# A minibinder against a DUF2513 domain-containing protein

Target, a DUF2513 domain-containing protein: MKLNHDCVRLLLLEIESNKKIGEPLTRHNFNDNIIFDKYDFETVMYSLLKLEEAKFICCDLKFIEGRVVSWIIDDTTWSGHEFLDNIRDNKTWNEVKRVVNKTSSMSLNLMGKLAFQYLSQKFNLT

Starting minibinder: QREREERIRLFLKNLHEFIEKPEVKRDEDGSIVARREGRTVRLRIAVDGEEVDIDAYDLMDWVAHPYEPSIDPELAERVVERLERYFERLQ

The two are predicted to dock like this:
Amino acid sequence: MKLNHDCVRLLLLEIESNKKIGEPLTRHNFNDNIIFDKYDFETVMYSLLKLEEAKFICCDLKFIEGRVVSWIIDDTTWSGHEFLDNIRDNKTWNEVKRVVNKTSSMSLNLMGKLAFQYLSQKFNLT
Amino acid sequence: QREREERIRLFLKNLHEFIEKPEVKRDEDGSIVARREGRTVRLRIAVDGEEVDIDAYDLMDWVAHPYEPSIDPELAERVVERLERYFERLQ
Repeated sequence: MKLNHDCVRLLLLEIESNKKIGEPLTRHNFNDNIIFDKYDFETVMYSLLKLEEAKFICCDLKFIEGRVVSWIIDDTTWSGHEFLDNIRDNKTWNEVKRVVNKTSSMSLNLMGKLAFQYLSQKFNLT
Repeated sequence: QREREERIRLFLKNLHEFIEKPEVKRDEDGSIVARREGRTVRLRIAVDGEEVDIDAYDLMDWVAHPYEPSIDPELAERVVERLERYFERLQ
């Protein structure tokens, strides 16, 4: 299954917009989010898994026979916030995607580094 | 600890399969009805002679995770026990 990077970015933005201290995001308070209108359930769940694997969020997914039957999103990590801040700007994000599309490797860590480099060059140490 | 984790896993498996095919079911303790409503499933279930209406995913989340603020724990325990009896009778 291919990672949808636009889904990953939107998911981080929507978590930021909806997450309150001490209140995990669950089906009860997050199920109506636009992320589930734009992307199918499996795409969103795969994005959560890869974000957790990259240590950008803390979440817990319960699998029964290869299907997600329950999920919660606990928080975004400091590294997750840094990654989001690097890719938040639409112009930066489009540039990163354009560079990454020239390769067959699409790790989140690579995209974060490319975004940071693009932002650094754009400002040209000014 | 392992036995409790296996009972939880089996319950979640059985409940997940049950709500994927929303149907009206009955046993000697009364009716169990699952109905899809948008992105969730409602359970109407006879518990101790009383009809209870709950969100199936709220119940699953309560069983699956140590934290779930959206369901009454006493009610959830009664519903879990009721559904476990139903699932055991299917075997």

Nothing was measured in a laboratory: every structure and outcome here was a computed prediction.

1. All told, the Asp61→Tyr mutant was predicted to bind far more weakly than the starting design. Asp61, in the binder's second helix, had hydrogen-bonded to target Ser70. With tyrosine there, the binder could not be placed reliably, perhaps because the ring was too bulky for the site.

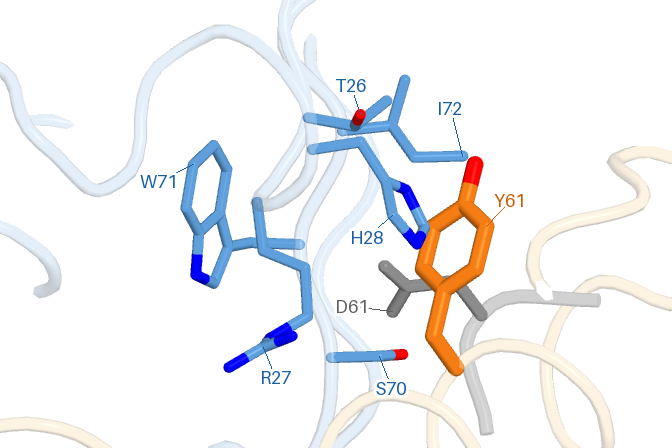
Asp61→Tyr, with the old side chain gray, the new one orange, and target residues including Thr26, Ser70 and Ile72 blue. Dashes in these pictures mark polar contacts in a single prediction; only those that persist from model to model count as bonds in the text.

2. As a result of Leu12→Val/Glu20→Asp, predicted affinity was lost. In the binder's first helix, Leu12 had rested against target Lys62 and Ile64, while Glu20 had grazed target Arg67. Both replacements shortened a side chain and may have cost reach, but the modelled complex was too uncertain to show this.

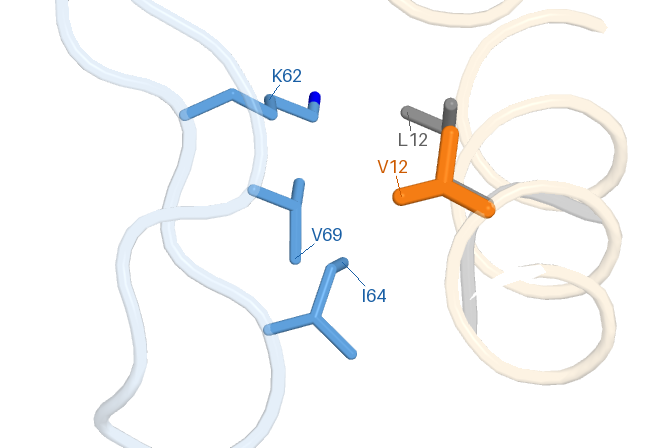
Leu12→Val, laid onto the earlier design's pose, with target Lys62, Ile64 and Val69.

3. Predicted affinity for Asp61→Thr was improved. Threonine gave up the hydrogen bond to target Ser70 and only brushed target Thr26, Ser70 and Ile72. However, binder Tyr57 gained a hydrogen bond to target Arg27, and binder His65 one to the backbone of target Trp71. A compact, neutral residue may have let these neighbours settle where tyrosine could not. This became the best design so far.

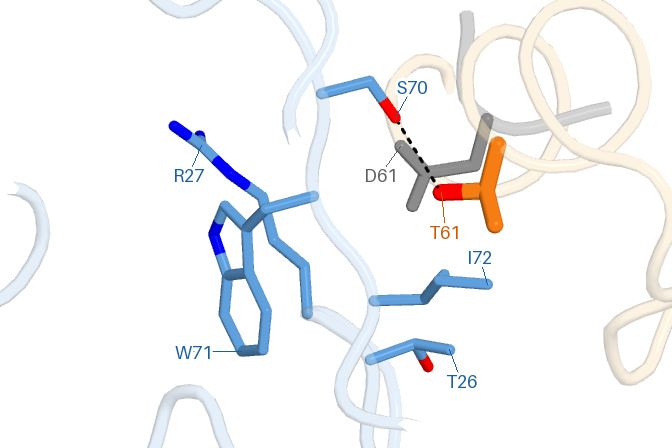
Asp61→Thr with target Thr26, Arg27, Ser70, Trp71 and Ile72.

4. When the binder took on Val79→Ala, its predicted engagement was essentially preserved. Neither side chain at this third-helix position made lasting contact with the target. The replacement was not kept.

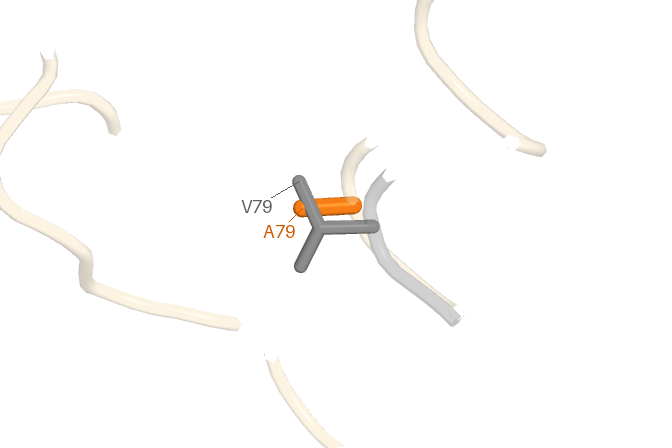
Val79→Ala, with no target residue near enough to draw.

5. Due to Tyr57→Trp/Tyr67→His, the modelled interaction was undermined. Tryptophan still lay against target Arg27 but lost the hydrogen bond to it. In the binder's loop, histidine traded packing against target Pro24 for glancing contact with target Ile72 and Asp74. Binder His65 also lost its bond to target Trp71. Either replacement could have been responsible.

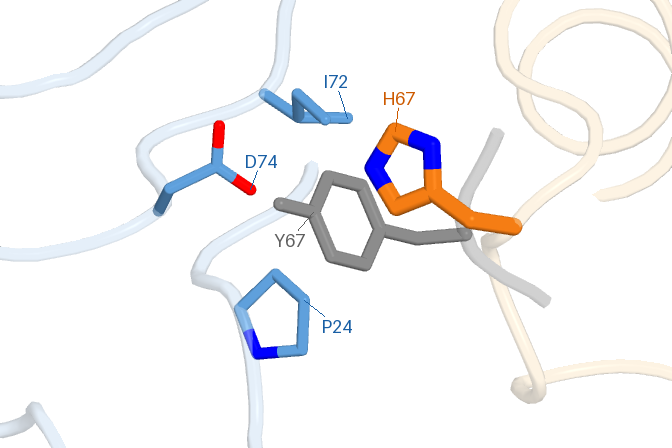
Tyr67→His with target Pro24, Ile72 and Asp74.

6. Overall, the Arg9→Ala/Leu15→Phe/Ala64→Val mutant was predicted to bind far more weakly. Alanine kept little of the contact between binder Arg9 and target Ile64, and position 15 stayed out of the interface. Valine retained contact with target Lys62 and also reached target Ser70, where binder His65 lost its packing and hydrogen bond. This suggested crowding, although no replacement was isolated.

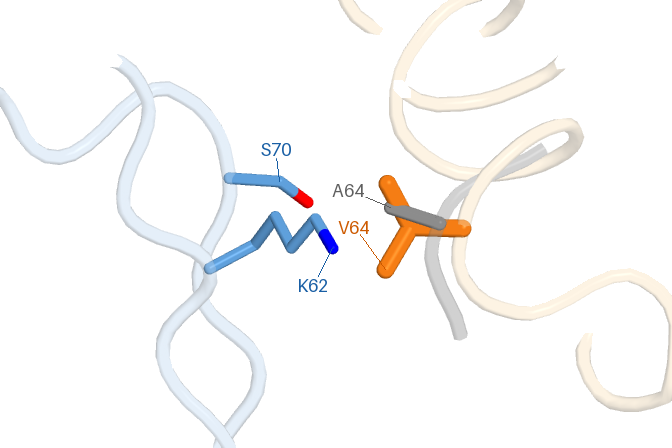
Ala64→Val with target Lys62 and Ser70.

7. As a result of His16→Met/Arg39→Leu, much predicted affinity was lost. Methionine kept histidine's contact with target Val69 and added target Arg67. Arg39, in a binder loop, had lain against target Asn31 and Asp32, its backbone hydrogen-bonding to the former; leucine merely grazed target Arg27. A hydrophobic residue plausibly suited that polar patch poorly, though methionine may have contributed.

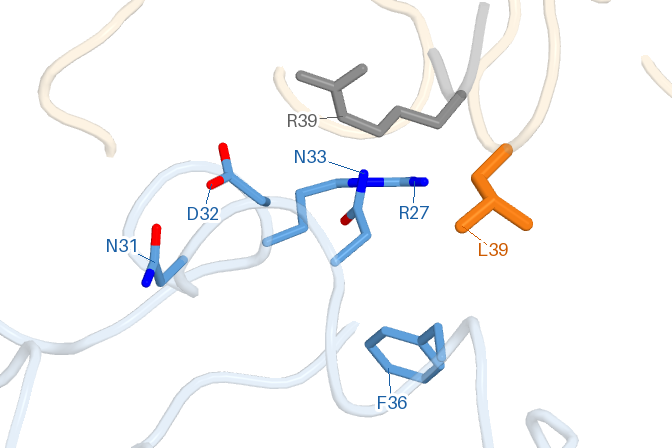
Arg39→Leu with target Arg27, Asn31, Asp32 and Phe36.

8. Predicted affinity for Arg9→His/Lys13→Glu/His65→Asn was severely compromised, and no dependable complex emerged. Binder Arg9 and Lys13 had both touched target Ile64, and the lysine had formed a salt bridge with target Glu65, which glutamate would be expected to repel. Binder His65 had hydrogen-bonded to target Asp60, Ser70 and Trp71. The loss could not be apportioned.

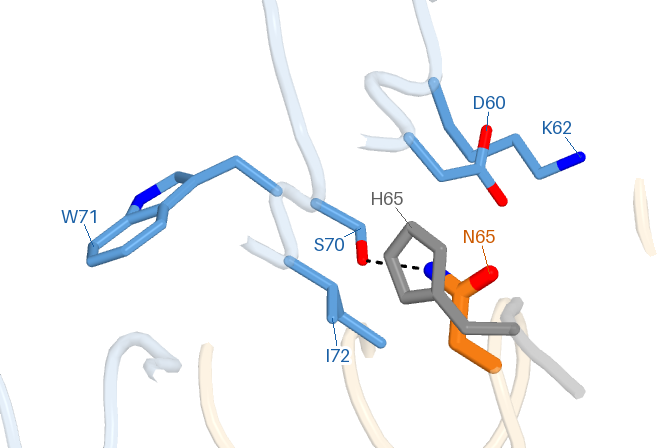
Binder His65→Asn with target Asp60, Ser70, Trp71 and Ile72.

9. When the binder took on Ala64→Val alone, its predicted engagement was greatly impaired. Valine still met target Lys62, but neighbouring binder His65 lost its hydrogen bond and packing with target Ser70, and binder Tyr57 lost its bond to target Arg27. The branched side chain probably disturbed a close fit, and it sufficed for a large loss without the other replacements of mutant 6.

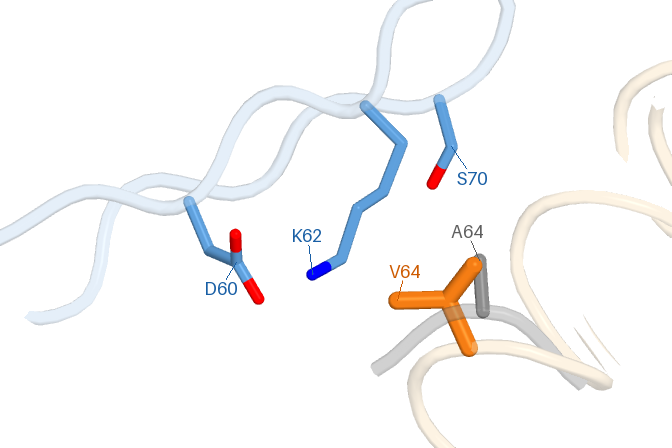
Ala64→Val with target Asp60, Lys62 and Ser70.

10. Due to Lys13→Glu/His65→Tyr/Ile71→Arg, the modelled interaction was badly undermined, leaving no trustworthy arrangement to inspect. Binder Ile71 had made no lasting contact, so the likelier causes were the charge reversal opposite target Glu65 and the larger ring where histidine had bridged target Asp60 and Ser70.

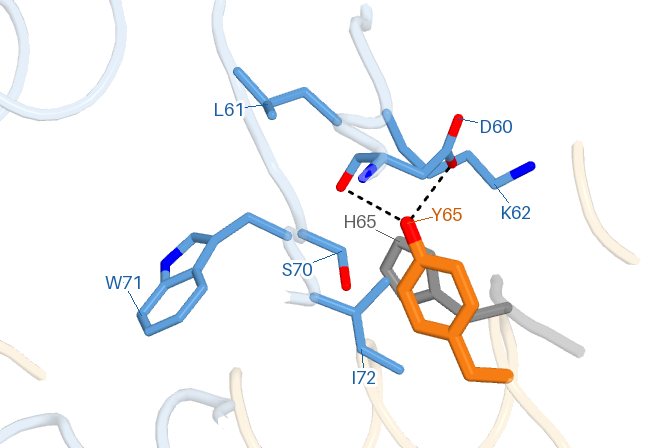
Binder His65→Tyr with target Asp60, Lys62, Ser70 and Ile72.

11. All told, the Ala64→Asn/His65→Leu mutant was predicted to bind far more weakly, and its placement was uncertain. Asparagine added bulk where alanine had met target Lys62, while leucine's side chain could not reproduce histidine's hydrogen bonds. Either change might have spoiled the fit against the target's strands.

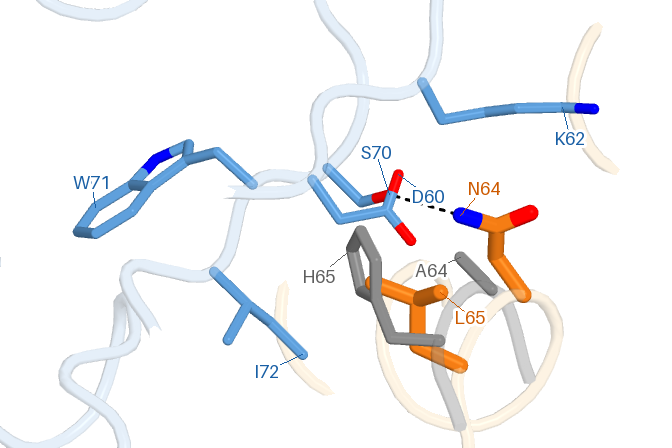
Ala64→Asn/His65→Leu with target Asp60, Lys62, Ser70 and Ile72.

12. As a result of Glu20→Gly, predicted affinity was neither appreciably gained nor lost. Glutamate had formed a salt bridge with target Arg67 in the best design so far, whereas glycine made no lasting contact. The bridge apparently contributed little, as is common when water competes for the charges. Glutamate was retained.

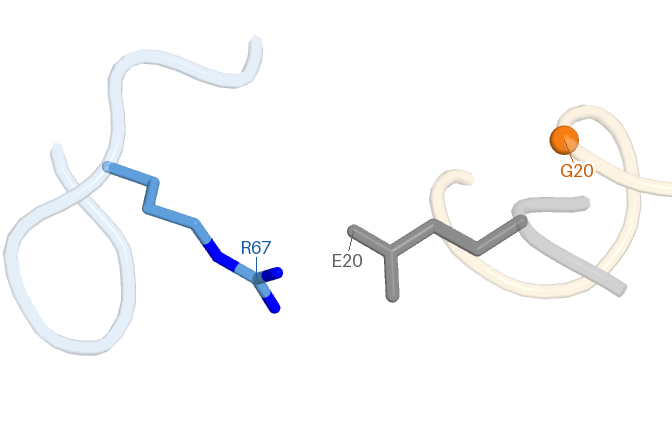
Glu20→Gly with target Arg67.

13. Predicted affinity for His65→Leu alone was severely compromised, with no reliable binding geometry. Histidine had hydrogen-bonded to target Asp60, Ser70 and the Trp71 backbone while packing against these and target Ile72. Its flat, polar ring seemed to supply both shape and bonding, consistent with the losses in mutants carrying asparagine or tyrosine here.

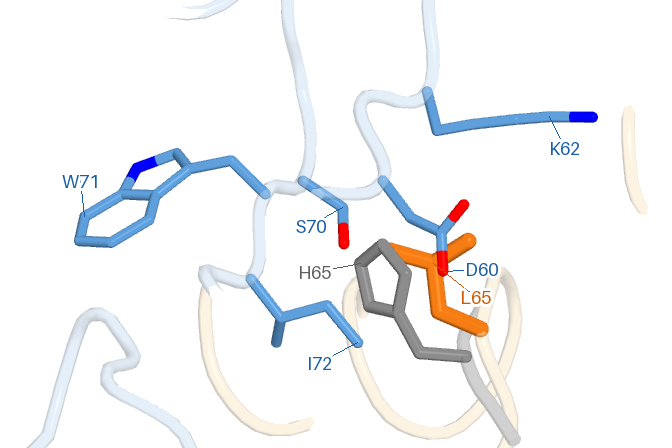
Binder His65→Leu with target Asp60, Ser70, Trp71 and Ile72.

14. When the binder took on Pro66→Gln/Glu88→Arg, its predicted engagement was enhanced. Proline had skimmed target Asp60, and neither new residue touched the target steadily. Elsewhere, binder Glu68 gained a hydrogen bond to target Thr26 and contact with target His28, and binder Arg39 met target Phe36, although the hydrogen bonds gained in mutant 3 disappeared. Removing proline may have relaxed the loop, but the third-helix replacement was not tested separately. Both were carried forward.

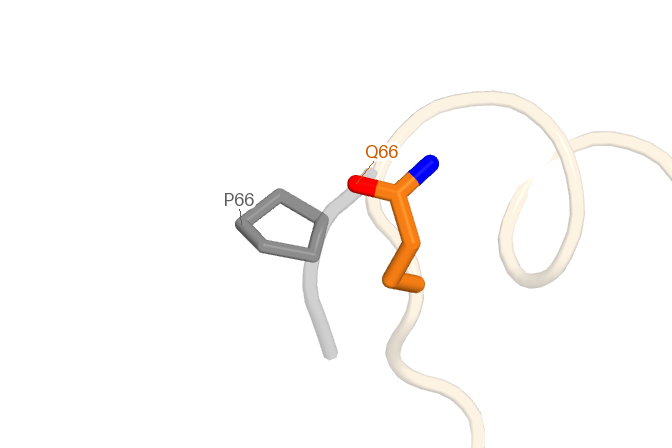
Pro66→Gln, with the old binder laid onto the new pose and no target residue near enough to draw.

15. Due to Asn14→Leu/Glu17→Met/Trp62→Tyr, the modelled interaction was reinforced. None of the new residues made lasting target contact, but binder Glu17 had sat near target Glu65, so methionine may have relieved repulsion. The backbone hydrogen bond of binder Arg39 moved from target Asn31 to target Arg27, and binder Glu68 packed against target Thr26. No single replacement could be credited, and all three entered the best design so far.

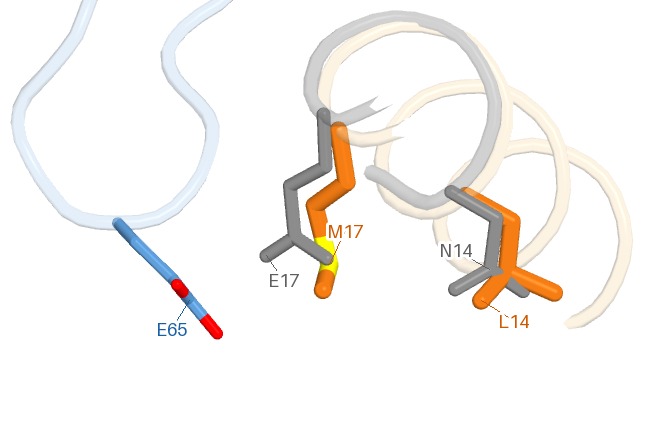
Asn14→Leu/Glu17→Met with target Glu65.

16. Overall, the Asp58→Asn mutant was predicted to bind more weakly. This second-helix position still touched target His28 but no longer hydrogen-bonded to it, and binder Ser70 lost its bond to the same histidine. Since the two side chains are similar in size, the carboxylate's charge or its accepting oxygens probably mattered.

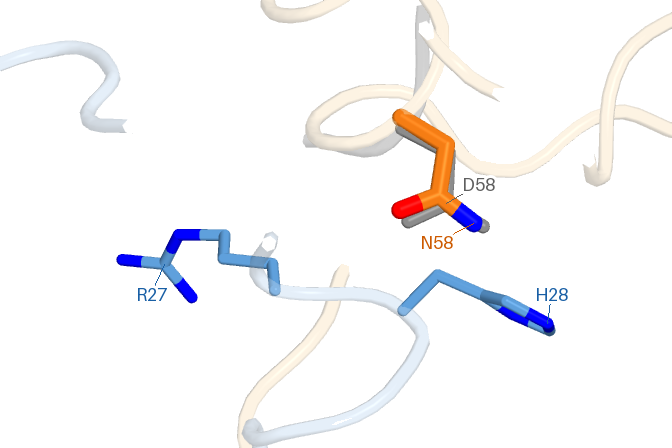
Asp58→Asn with target Arg27 and His28.

17. As a result of Leu12→Phe/Arg39→Gln/Tyr67→Phe, much predicted affinity was lost, and the binder shifted. Position 12 moved from target Lys62 to target Val69. Glutamine lacked arginine's salt bridge to target Asp37 and its contacts with target Asn31 and Phe36. Position 67 kept target Pro24 but released target Thr26 and Ile72, while binder Lys13 left target Ile64 and Glu65. The disruption was too widespread to assign to one replacement.

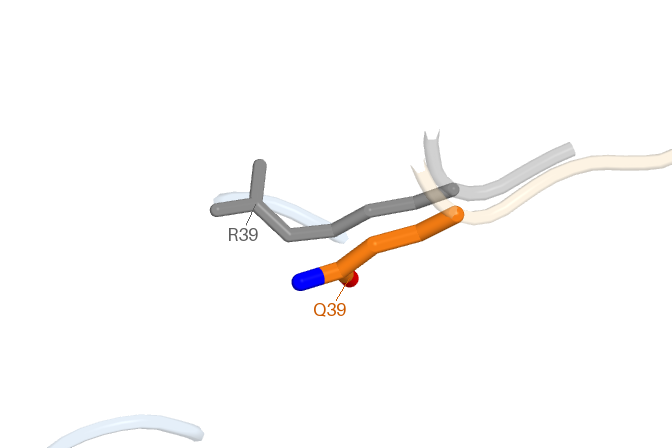
Arg39→Gln, with the old binder laid onto the new pose and no target residue near enough to draw.

18. Predicted affinity for His16→Ile/Tyr67→Leu was severely compromised. Isoleucine still touched target Val69, and leucine kept target Pro24 and Ile72, losing only target Thr26. These modest contact changes did not explain so large a decline.

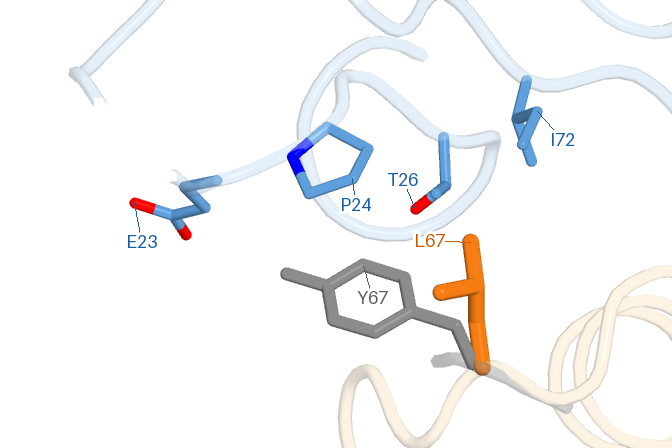
Tyr67→Leu with target Glu23, Pro24, Thr26 and Ile72.

The best design overall was mutant 15, carrying Asn14→Leu/Glu17→Met/Asp61→Thr/Trp62→Tyr/Pro66→Gln/Glu88→Arg. It was predicted to bind far better than the starting design, through a confidently modelled interface.

Final sequence: QREREERIRLFLKLLHMFIEKPEVKRDEDGSIVARREGRTVRLRIAVDGEEVDIDAYDLMTYVAHQYEPSIDPELAERVVERLERYFRRLQ

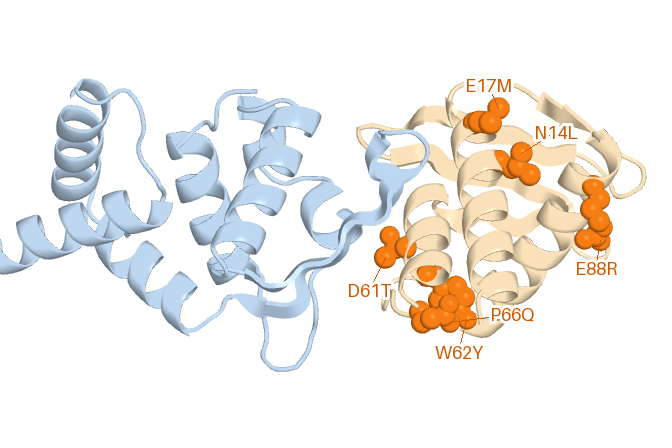
The final complex, with the target pale blue, the binder pale orange, and side chains that differ from the start as orange spheres.

Against the target's strands, the predictions favored histidine at binder position 65, bonded to target Asp60 and Ser70, with a small alanine at 64. Nearby they favored aspartate at 58 for target His28, and compact, neutral threonine at 61 against target Thr26. Single replacements supported each of these preferences.

Less certainly, because the evidence came from combined replacements, they favored binder Arg9, Leu12 and His16 against target Ile64, Lys62 and Val69, respectively. They also favored positive charges at binder positions 13 and 39, facing target Glu65 and Asp37, and tyrosines at 57 and 67, against target Arg27 and Pro24. Gains accompanied a neutral residue at 17 and the removal of proline at 66, while positions 20 and 79 tolerated smaller residues.

The predictions disfavored tyrosine at binder position 61, added bulk at 64, loss of the carboxylate at 58 or the histidine at 65, and probably any acidic side chain close to target Glu65.